# Reading a Minibinder Against a GYD Domain-Containing Protein

The target is a GYD domain-containing protein from Rhodospirillales.

Target sequence: MRYILLGKLDPEWAGRQRERVSAAREKAKELGIEIQAVYYTHGPYDFIALISASDPYVVEAFALWYLKKKFGRIEASPALDESAMADAVDRI

Starting design, a minibinder: NLILIFLDELEEVLDDDDSDYDVIYRAAKFLRNGKYPRIFFKVVYEVFDIDFSDEYSYASDSDLEEFFSGISKEQFKRFIKAFKEEVKNL

Modelled complex:
């Protein structure tokens, strides 16, 4: 299942982005999370990530680990692509 | 048993020496909002002797934050252990 992650970064890691990203990608791999894309944004969030994960518990474990590491805070939402959304609408 | 795997991972996240009240609160809120809210409140009562209901309502996010921000890592681990036991007995 696909999720959109909305992240706010802790300022402590502003000069250590490569180290933070390497640790996060390693943890994601450990949890079986596939990171499909990451975009750094201007606005209420610092990054948006598209991921694939087996279930919401895996996603929450990643988010809690991220928070524990003081990297930042992640809000996760299940995401439907256009074909999945069309299928869901047809079932109404 | 996806929740049991999650609870094991949560215990691992809490194994270092650092106090982290926002991790504890976030995890508690996730469990309260999850598949087993009745177990959540049962275990809160059993472990902490606290009834969050004021008759027939559930605790607010503010009530959870105030309480779970004030407990120790050891107290939260006792909560996780009890939660796991309740899930195993379903």
């Amino acid at each position: 299942m696909r999720y959109i992650l909305l992240g706010k970064l802790d300022p402590e890691w502003a000069g250590r982005q490569r180290e933070r990203v390497s640790a996060a990608r390693e943890k994601a791999k450990e949890l079986g999370i596939e990171i499909q894309a990451v975009y750094y944004t201007h606005g209420p969030y610092d990054f948006i990530a598209l991921i694939s994960a087996s279930d919401p518990y895996v996603v929450e474990a990643f988010a809690l680990w991220y928070l524990k590491k003081k990297f930042g805070r992640i809000e996760a939402s299940p995401a439907l692509d256009e074909s999945a959304m069309a299928d869901a609408v047809d079932r109404i | 048993n996806l929740i049991l795997i999650f609870l094991d991972e949560l215990e691992e996240v809490l194994d270092d020496d650092d106090s982290d009240y926002d991790v504890i609160y976030r995890a508690a809120k996730f469990l309260r909002n999850g598949k087993y809210p009745r177990i959540f409140f049962k275990v809160v009562y059993e472990v902490f002797d606290i009834d969050f209901s004021d008759e027939y309502s559930y605790a607010s996010d503010s009530d959870l934050e105030e309480f779970f921000s004030g407990i120790s890592k050891e107290q939260f681990k006792r909560f996780i252990k009890a939660f796991k036991e309740e899930v195993k007995n379903l």

No laboratory measurement supports anything below: the structures and the binding outcomes alike are computed predictions.

## Glycine 34 to threonine

The first template was the starting design itself. Its Gly34 sat in a loop and made no lasting contact with the target. The replacement put a small, branched, polar side chain there.

This variant was predicted to destabilize the complex, so the starting design remained the template. Thr34 gained only a marginal touch on target Tyr57. A likely reason is that the added bulk cost the loop more than so slight a contact could repay.

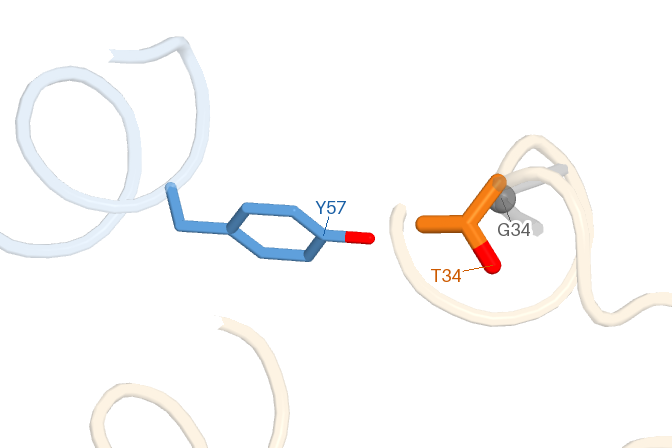
Glycine 34 to threonine, with the old side chain in gray, the new one in orange and target Tyr57 in blue. Throughout, dashed lines are the polar contacts of just the one model drawn; the text follows the consensus of the predictions, so the two can differ.

## Leucine 2 to alanine

Leu2, near the start of the binder's helix 1, rested against target Asp55 and Tyr57. Alanine kept the position nonpolar but removed most of the side chain.

The complex was predicted to be about as stable as before, and the template did not change. Ala2 still met Asp55 and Tyr57, while binder Glu9 picked up a salt bridge with target Lys27. Apparently the larger leucine side chain was not essential here.

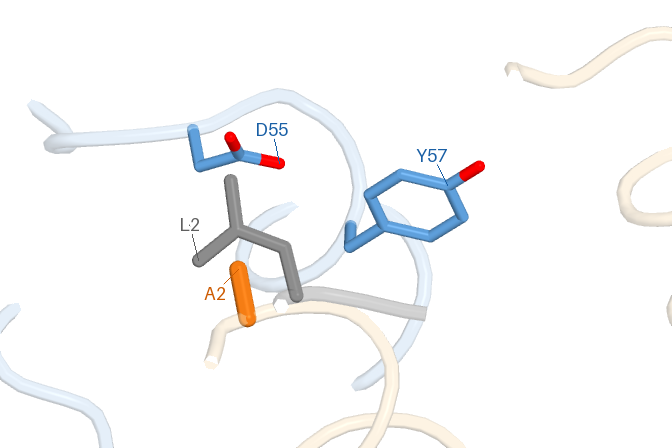
Leucine 2 to alanine, beside target Asp55 and Tyr57.

## Arginine 26 to lysine

In helix 2, Arg26 did several jobs: a salt bridge with target Glu60, contact with Leu64 and Leu67, and a side-chain hydrogen bond to the backbone of Ile74. Lysine kept the positive charge but not arginine's broad, multiply bonding head group.

No real change in stability was predicted, and the template stayed as it was. The binder, however, settled in a shifted pose. Lys26 lost all of those contacts and lay near target Arg73, a like charge, while Glu9 gained a salt bridge with Lys68. Because the whole pose moved, the result says little about position 26 alone.

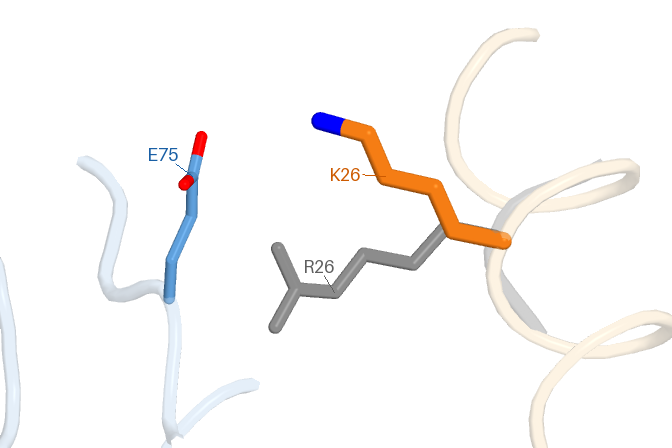
Arginine 26 to lysine, with the old binder laid onto the new pose and target Glu75 drawn.

## Phenylalanine 30 to leucine

Phe30, also in helix 2, lay against target Tyr57 and Glu60. The replacement exchanged an aromatic ring for a smaller, nonaromatic side chain that was still greasy.

This variant was predicted to destabilize the complex severely, and the template was kept. The model could not place the binder reliably, so there are no new contacts to interpret. Since leucine is also hydrophobic, the likely loss was the size or aromatic character of the ring.

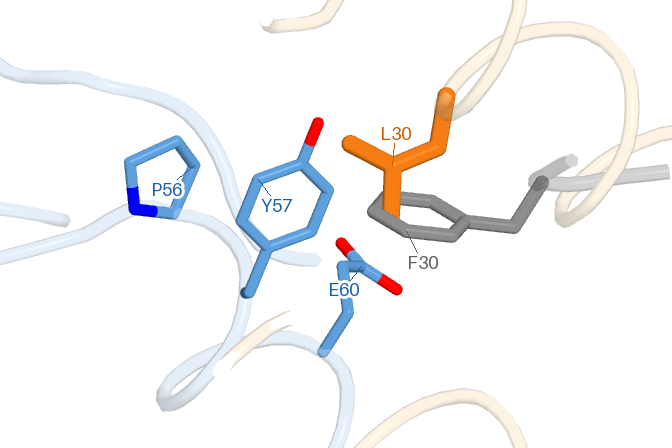
Phenylalanine 30 to leucine, near target Pro56, Tyr57 and Glu60.

## Leucine 2 to glycine

Position 2 came up again, on the same template, where Leu2 touched target Asp55 and Tyr57. Glycine removed the side chain altogether.

This time the replacement was predicted to stabilize the complex, and Gly2 was carried into the new template. Gly2 itself kept only a faint contact with Asp55 and Tyr57. Elsewhere, Glu9 formed a salt bridge with Lys27, and the backbone of binder Lys35 hydrogen-bonded to Tyr57; Asp22, though, lost its salt bridge with Arg73. The contacts do not settle the matter, since the alanine variant gained the same Glu9 salt bridge without a predicted benefit.

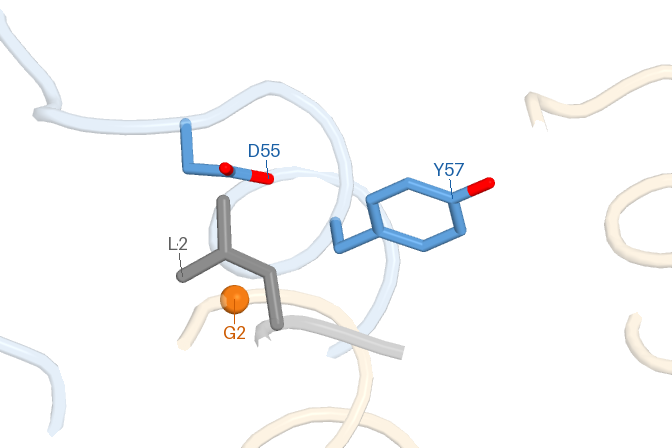
Leucine 2 to glycine, beside target Asp55 and Tyr57.

## Isoleucine 3 to asparagine

Next door in helix 1, Ile3 pressed against target Tyr57. Asparagine put a polar amide in place of a hydrocarbon side chain.

The variant was predicted to destabilize the complex, leaving the Gly2 template in place. Asn3 still reached Tyr57, and Asp22 even regained its salt bridge with Arg73, but Lys35 lost its side contact with Tyr57. The probable reason is polarity: an amide is a poorer partner than isoleucine for an aromatic ring.

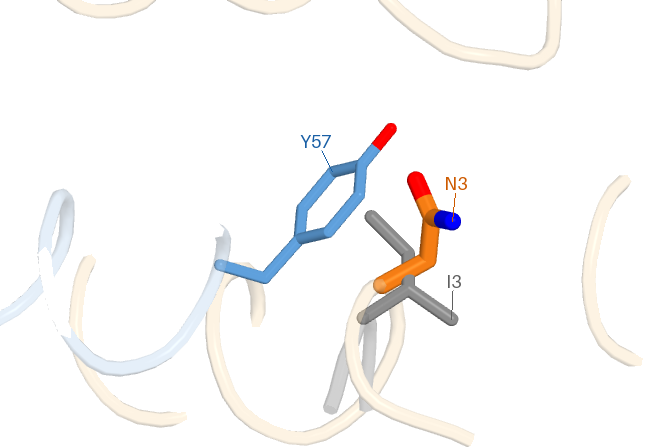
Isoleucine 3 to asparagine, facing target Tyr57.

## Glutamate 9 to lysine

Glu9, in helix 1, had a mixed setting: a salt bridge with target Lys27, an unfavorable like charge from Glu30, and contact with Ala61. Lysine reversed its charge.

The complex was predicted to be destabilized, and the template was retained. Lys9 held no lasting contact with the target, and the backbone hydrogen bond from Lys35 to Tyr57 disappeared. Loss of the Lys27 salt bridge probably contributed, although Asp22 regained its own with Arg73.

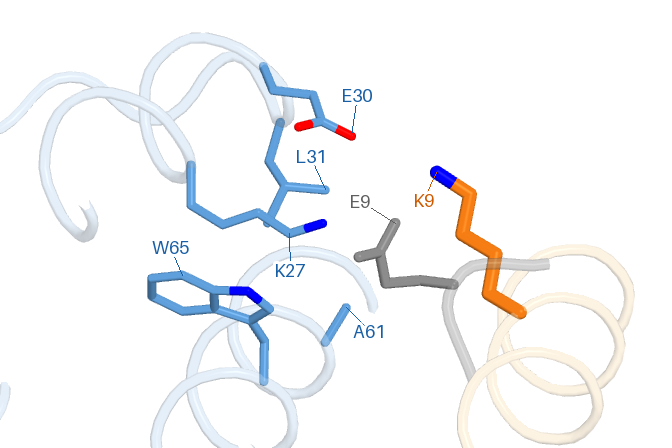
Glutamate 9 to lysine, among target Lys27, Glu30, Leu31, Ala61 and Trp65.

## Phenylalanine 6 to methionine

Phe6 occupied a central place in helix 1, touching target Tyr57, Glu60, Ala61 and Leu64. Methionine is hydrophobic too, but slim and flexible instead of flat and rigid.

The replacement was predicted to stabilize the complex, so Met6 joined Gly2 in the template. It met the same four target residues, and binder Arg26 added contact with Leu67. Methionine's flexibility may have let it fit this surface with less strain, though the contact list alone cannot prove that.

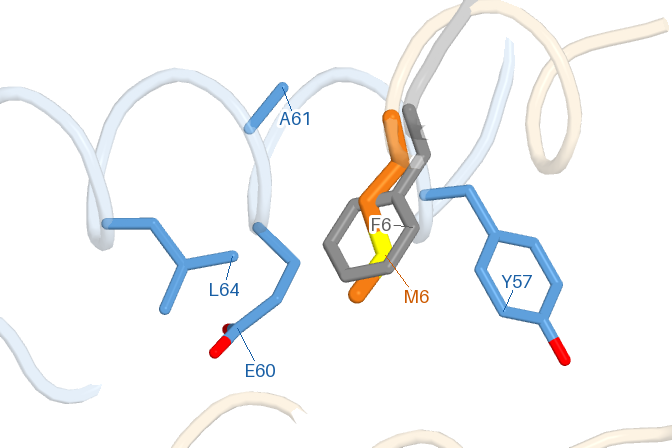
Phenylalanine 6 to methionine, over target Tyr57, Glu60, Ala61 and Leu64.

## Methionine 6 to glutamine

Met6 now covered Tyr57, Glu60, Ala61 and Leu64. Glutamine is similar in length but ends in a polar amide.

A large destabilization of the complex was predicted, and Met6 stayed in the template. No trustworthy placement of the binder emerged, so new contacts cannot be described. With length nearly unchanged, the likeliest culprit is polarity at a largely greasy site.

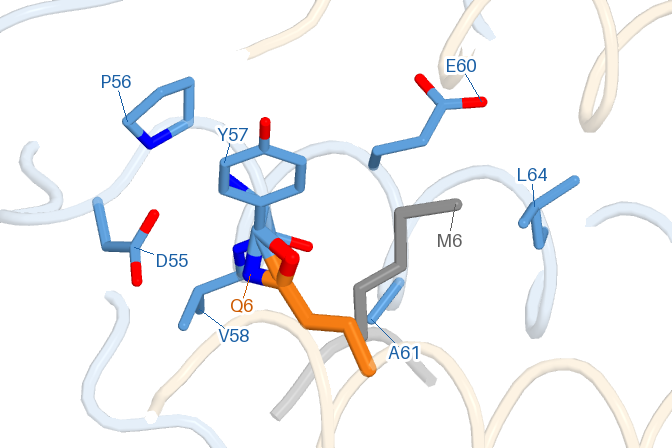
Methionine 6 to glutamine, with target Tyr57, Glu60, Ala61 and Leu64 among the residues drawn.

## Aspartate 22 to glutamate

At position 22 in helix 2, Asp22 touched target Leu67 and made a salt bridge with Arg73. Glutamate kept the negative charge on a slightly longer side chain.

This variant was predicted to stabilize the complex, and Glu22 entered the template alongside Gly2 and Met6. Both original contacts survived, and binder Asp18 gained a salt bridge with target Lys68. The extra reach may have suited the pairing with Arg73, but the listed contacts at position 22 look the same before and after.

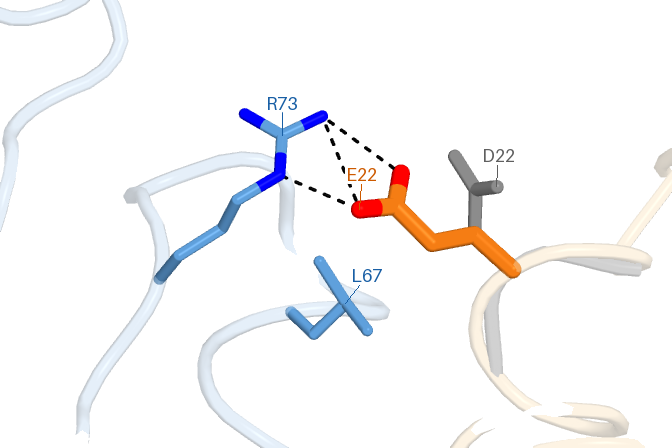
Aspartate 22 to glutamate, near target Leu67 and Arg73.

## Glutamate 9 to valine

On this template Glu9 still paired with Lys27, sat close to the like-charged Glu30 and touched Ala61. Valine removed the charge and shortened the side chain.

Predicted stability was essentially unchanged, so Glu9 remained. Val9 kept the Ala61 contact, and binder Glu12 took up a salt bridge with Lys27, while Asp18 lost its own with Lys68. Glu12's new pairing may have made up for the missing charge at position 9.

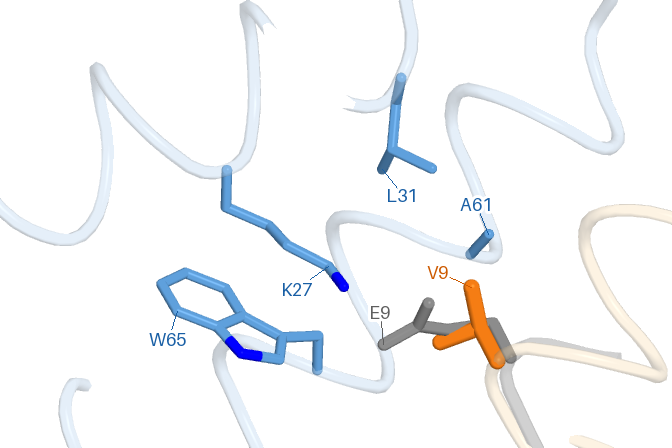
Glutamate 9 to valine, among target Lys27, Leu31, Ala61 and Trp65.

## Methionine 6 to tyrosine

Met6 again faced Tyr57, Glu60, Ala61 and Leu64. Tyrosine brought back an aromatic ring, now with a hydroxyl group.

The complex was predicted to be destabilized, and the template kept its methionine. Tyr6 touched the same four residues, yet binder Leu10 and Ala27 both lost contact with Leu64. The bulkier, more polar side chain probably disturbed its greasy surroundings.

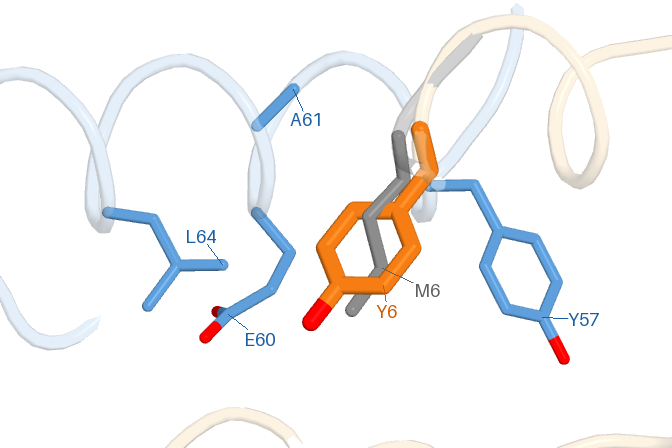
Methionine 6 to tyrosine, over target Tyr57, Glu60, Ala61 and Leu64.

## Phenylalanine 30 to threonine

Phe30 now reached target Pro56 as well as Tyr57 and Glu60. Threonine is much smaller, and polar.

This replacement was predicted to destabilize the complex, and Phe30 was retained. Thr30 gained a hydrogen bond to Glu60 and still met Tyr57, but contact with Pro56 was gone. One hydrogen bond apparently did not compensate for the lost aromatic surface.

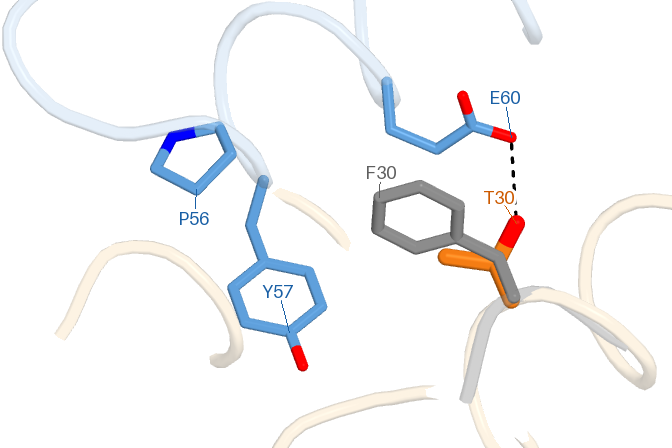
Phenylalanine 30 to threonine, near target Pro56, Tyr57 and Glu60.

## Glutamate 9 to lysine, on the newer template

The same charge reversal was applied again, now with Met6 and Glu22 present. Glu9's contacts were as before: Lys27, Glu30 and Ala61.

The predicted outcome was neutral, and the template stood. Lys9 formed a salt bridge with Glu30 and touched Leu31, but lay near the like-charged Lys27. The reversal thus exchanged one favorable and one unfavorable pairing for another such set, which may explain the balance.

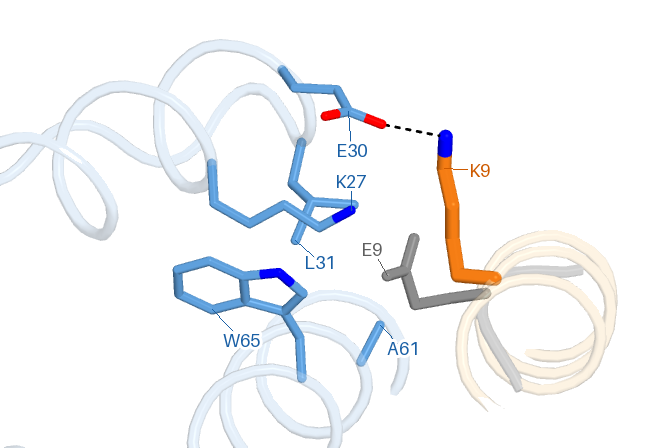
Glutamate 9 to lysine on the newer template, with target Lys27, Glu30, Leu31, Ala61 and Trp65.

## Valine 13 to tyrosine

Val13, toward the end of helix 1, touched target Trp65 and Lys68, and its backbone hydrogen-bonded to Lys68. Tyrosine was far larger.

Little change in stability was predicted, and Val13 stayed. Tyr13 reached Lys27, Leu64 and Trp65, and its side chain hydrogen-bonded to the backbone of Ala61. Against that, Asp18 lost its salt bridge with Lys68 and Leu10 its contact with Leu64, so gains and losses plausibly offset.

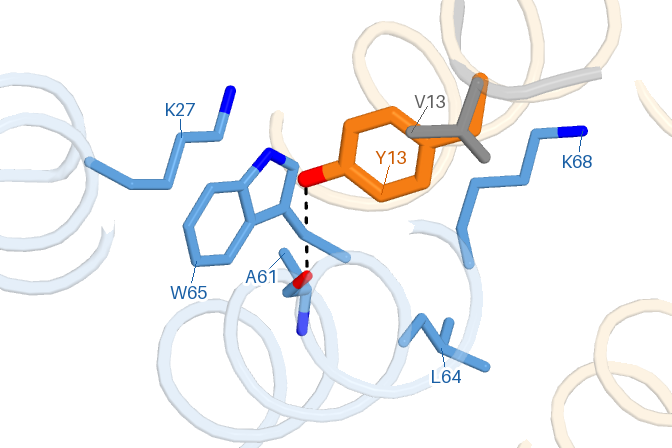
Valine 13 to tyrosine, with target Lys27, Ala61, Leu64, Trp65 and Lys68.

## Glycine 34 to tryptophan

Loop residue Gly34 now just grazed target Tyr57. Tryptophan replaced the smallest residue with the largest.

The variant was predicted to destabilize the complex strongly, and glycine was kept. Trp34 did gain contact and a hydrogen bond with Tyr57, but Met6 and Leu10 lost touch with Leu64, and Asp18 lost its salt bridge with Lys68. Its bulk probably displaced better contacts elsewhere.

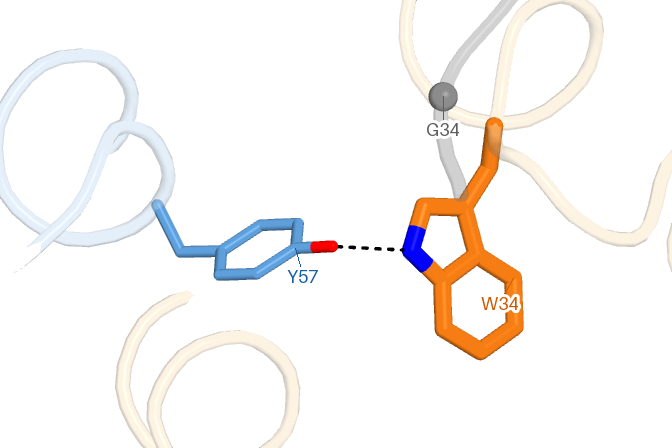
Glycine 34 to tryptophan, beside target Tyr57.

## Aspartate 20 to tryptophan

Asp20, in the loop before helix 2, touched target Lys68 and formed a salt bridge with it. Tryptophan offered a large ring but no negative charge.

Destabilization of the complex was predicted, and Asp20 remained in the template. Trp20 only skimmed Lys68. Losing a charge opposite a lysine is the simplest explanation.

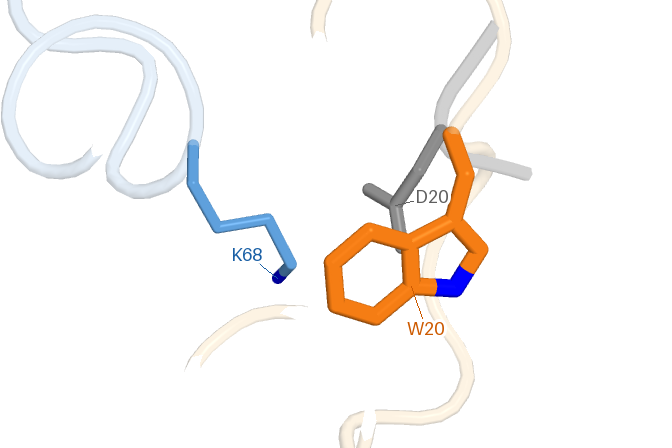
Aspartate 20 to tryptophan, near target Lys68.

## Glutamate 55 to lysine

Glu55 lay in a loop away from the target and made no lasting contact with it. Lysine reversed its charge.

Predicted stability held steady, and the template was unchanged. Lys55 made no lasting contact either, which fits a position outside the interface.

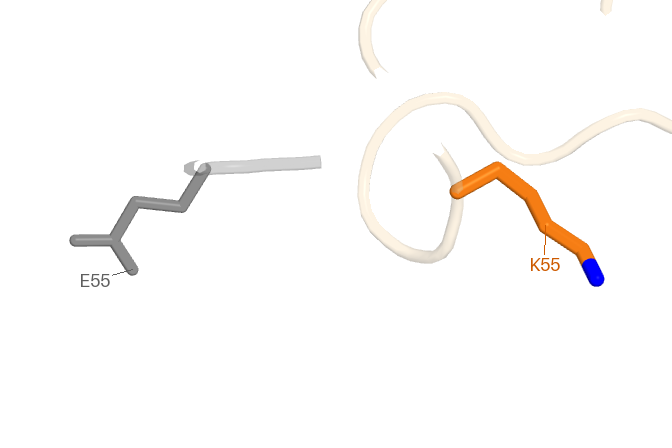
Glutamate 55 to lysine, with the old binder laid onto the new pose and no target residue close enough to draw.

## The final design

The overall best was the template carrying Gly2, Met6 and Glu22. It was predicted to be far more stable in complex than the starting design, with a confidently modelled interface.

Final sequence: NGILIMLDELEEVLDDDDSDYEVIYRAAKFLRNGKYPRIFFKVVYEVFDIDFSDEYSYASDSDLEEFFSGISKEQFKRFIKAFKEEVKNL

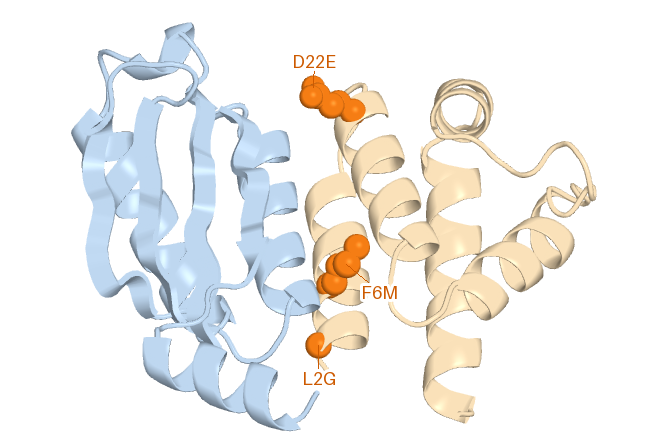
The whole final complex, with the target pale blue, the binder pale orange and the side chains that differ from the start as orange spheres.

## What this target wants from a binder

The predictions favor a greasy center flanked by negative charge. At position 6, facing Tyr57, Ala61 and Leu64, they favor flexible, hydrophobic methionine over phenylalanine, tyrosine and especially glutamine. At position 30 they favor phenylalanine; neither leucine nor threonine served. Position 3 appears to need a hydrophobic side chain against Tyr57, though only asparagine was tried.

Around that center, acids suit the target's basic residues: glutamate 22 opposite Arg73 and aspartate 20 opposite Lys68. Position 9 is more forgiving, since lysine was unfavorable on an earlier template but neutral later, as was valine. Position 13 tolerated tyrosine. Arg26 makes a rich set of contacts, but its lysine variant shifted the pose and leaves its importance open.

Small residues are favored at two places. Glycine did best at position 2, for reasons the contacts leave unclear, and loop position 34 tolerated neither threonine nor tryptophan. The main things to avoid are polar side chains at positions 3 and 6, loss of the ring at 30, and bulk at 34, even when it brings a new contact.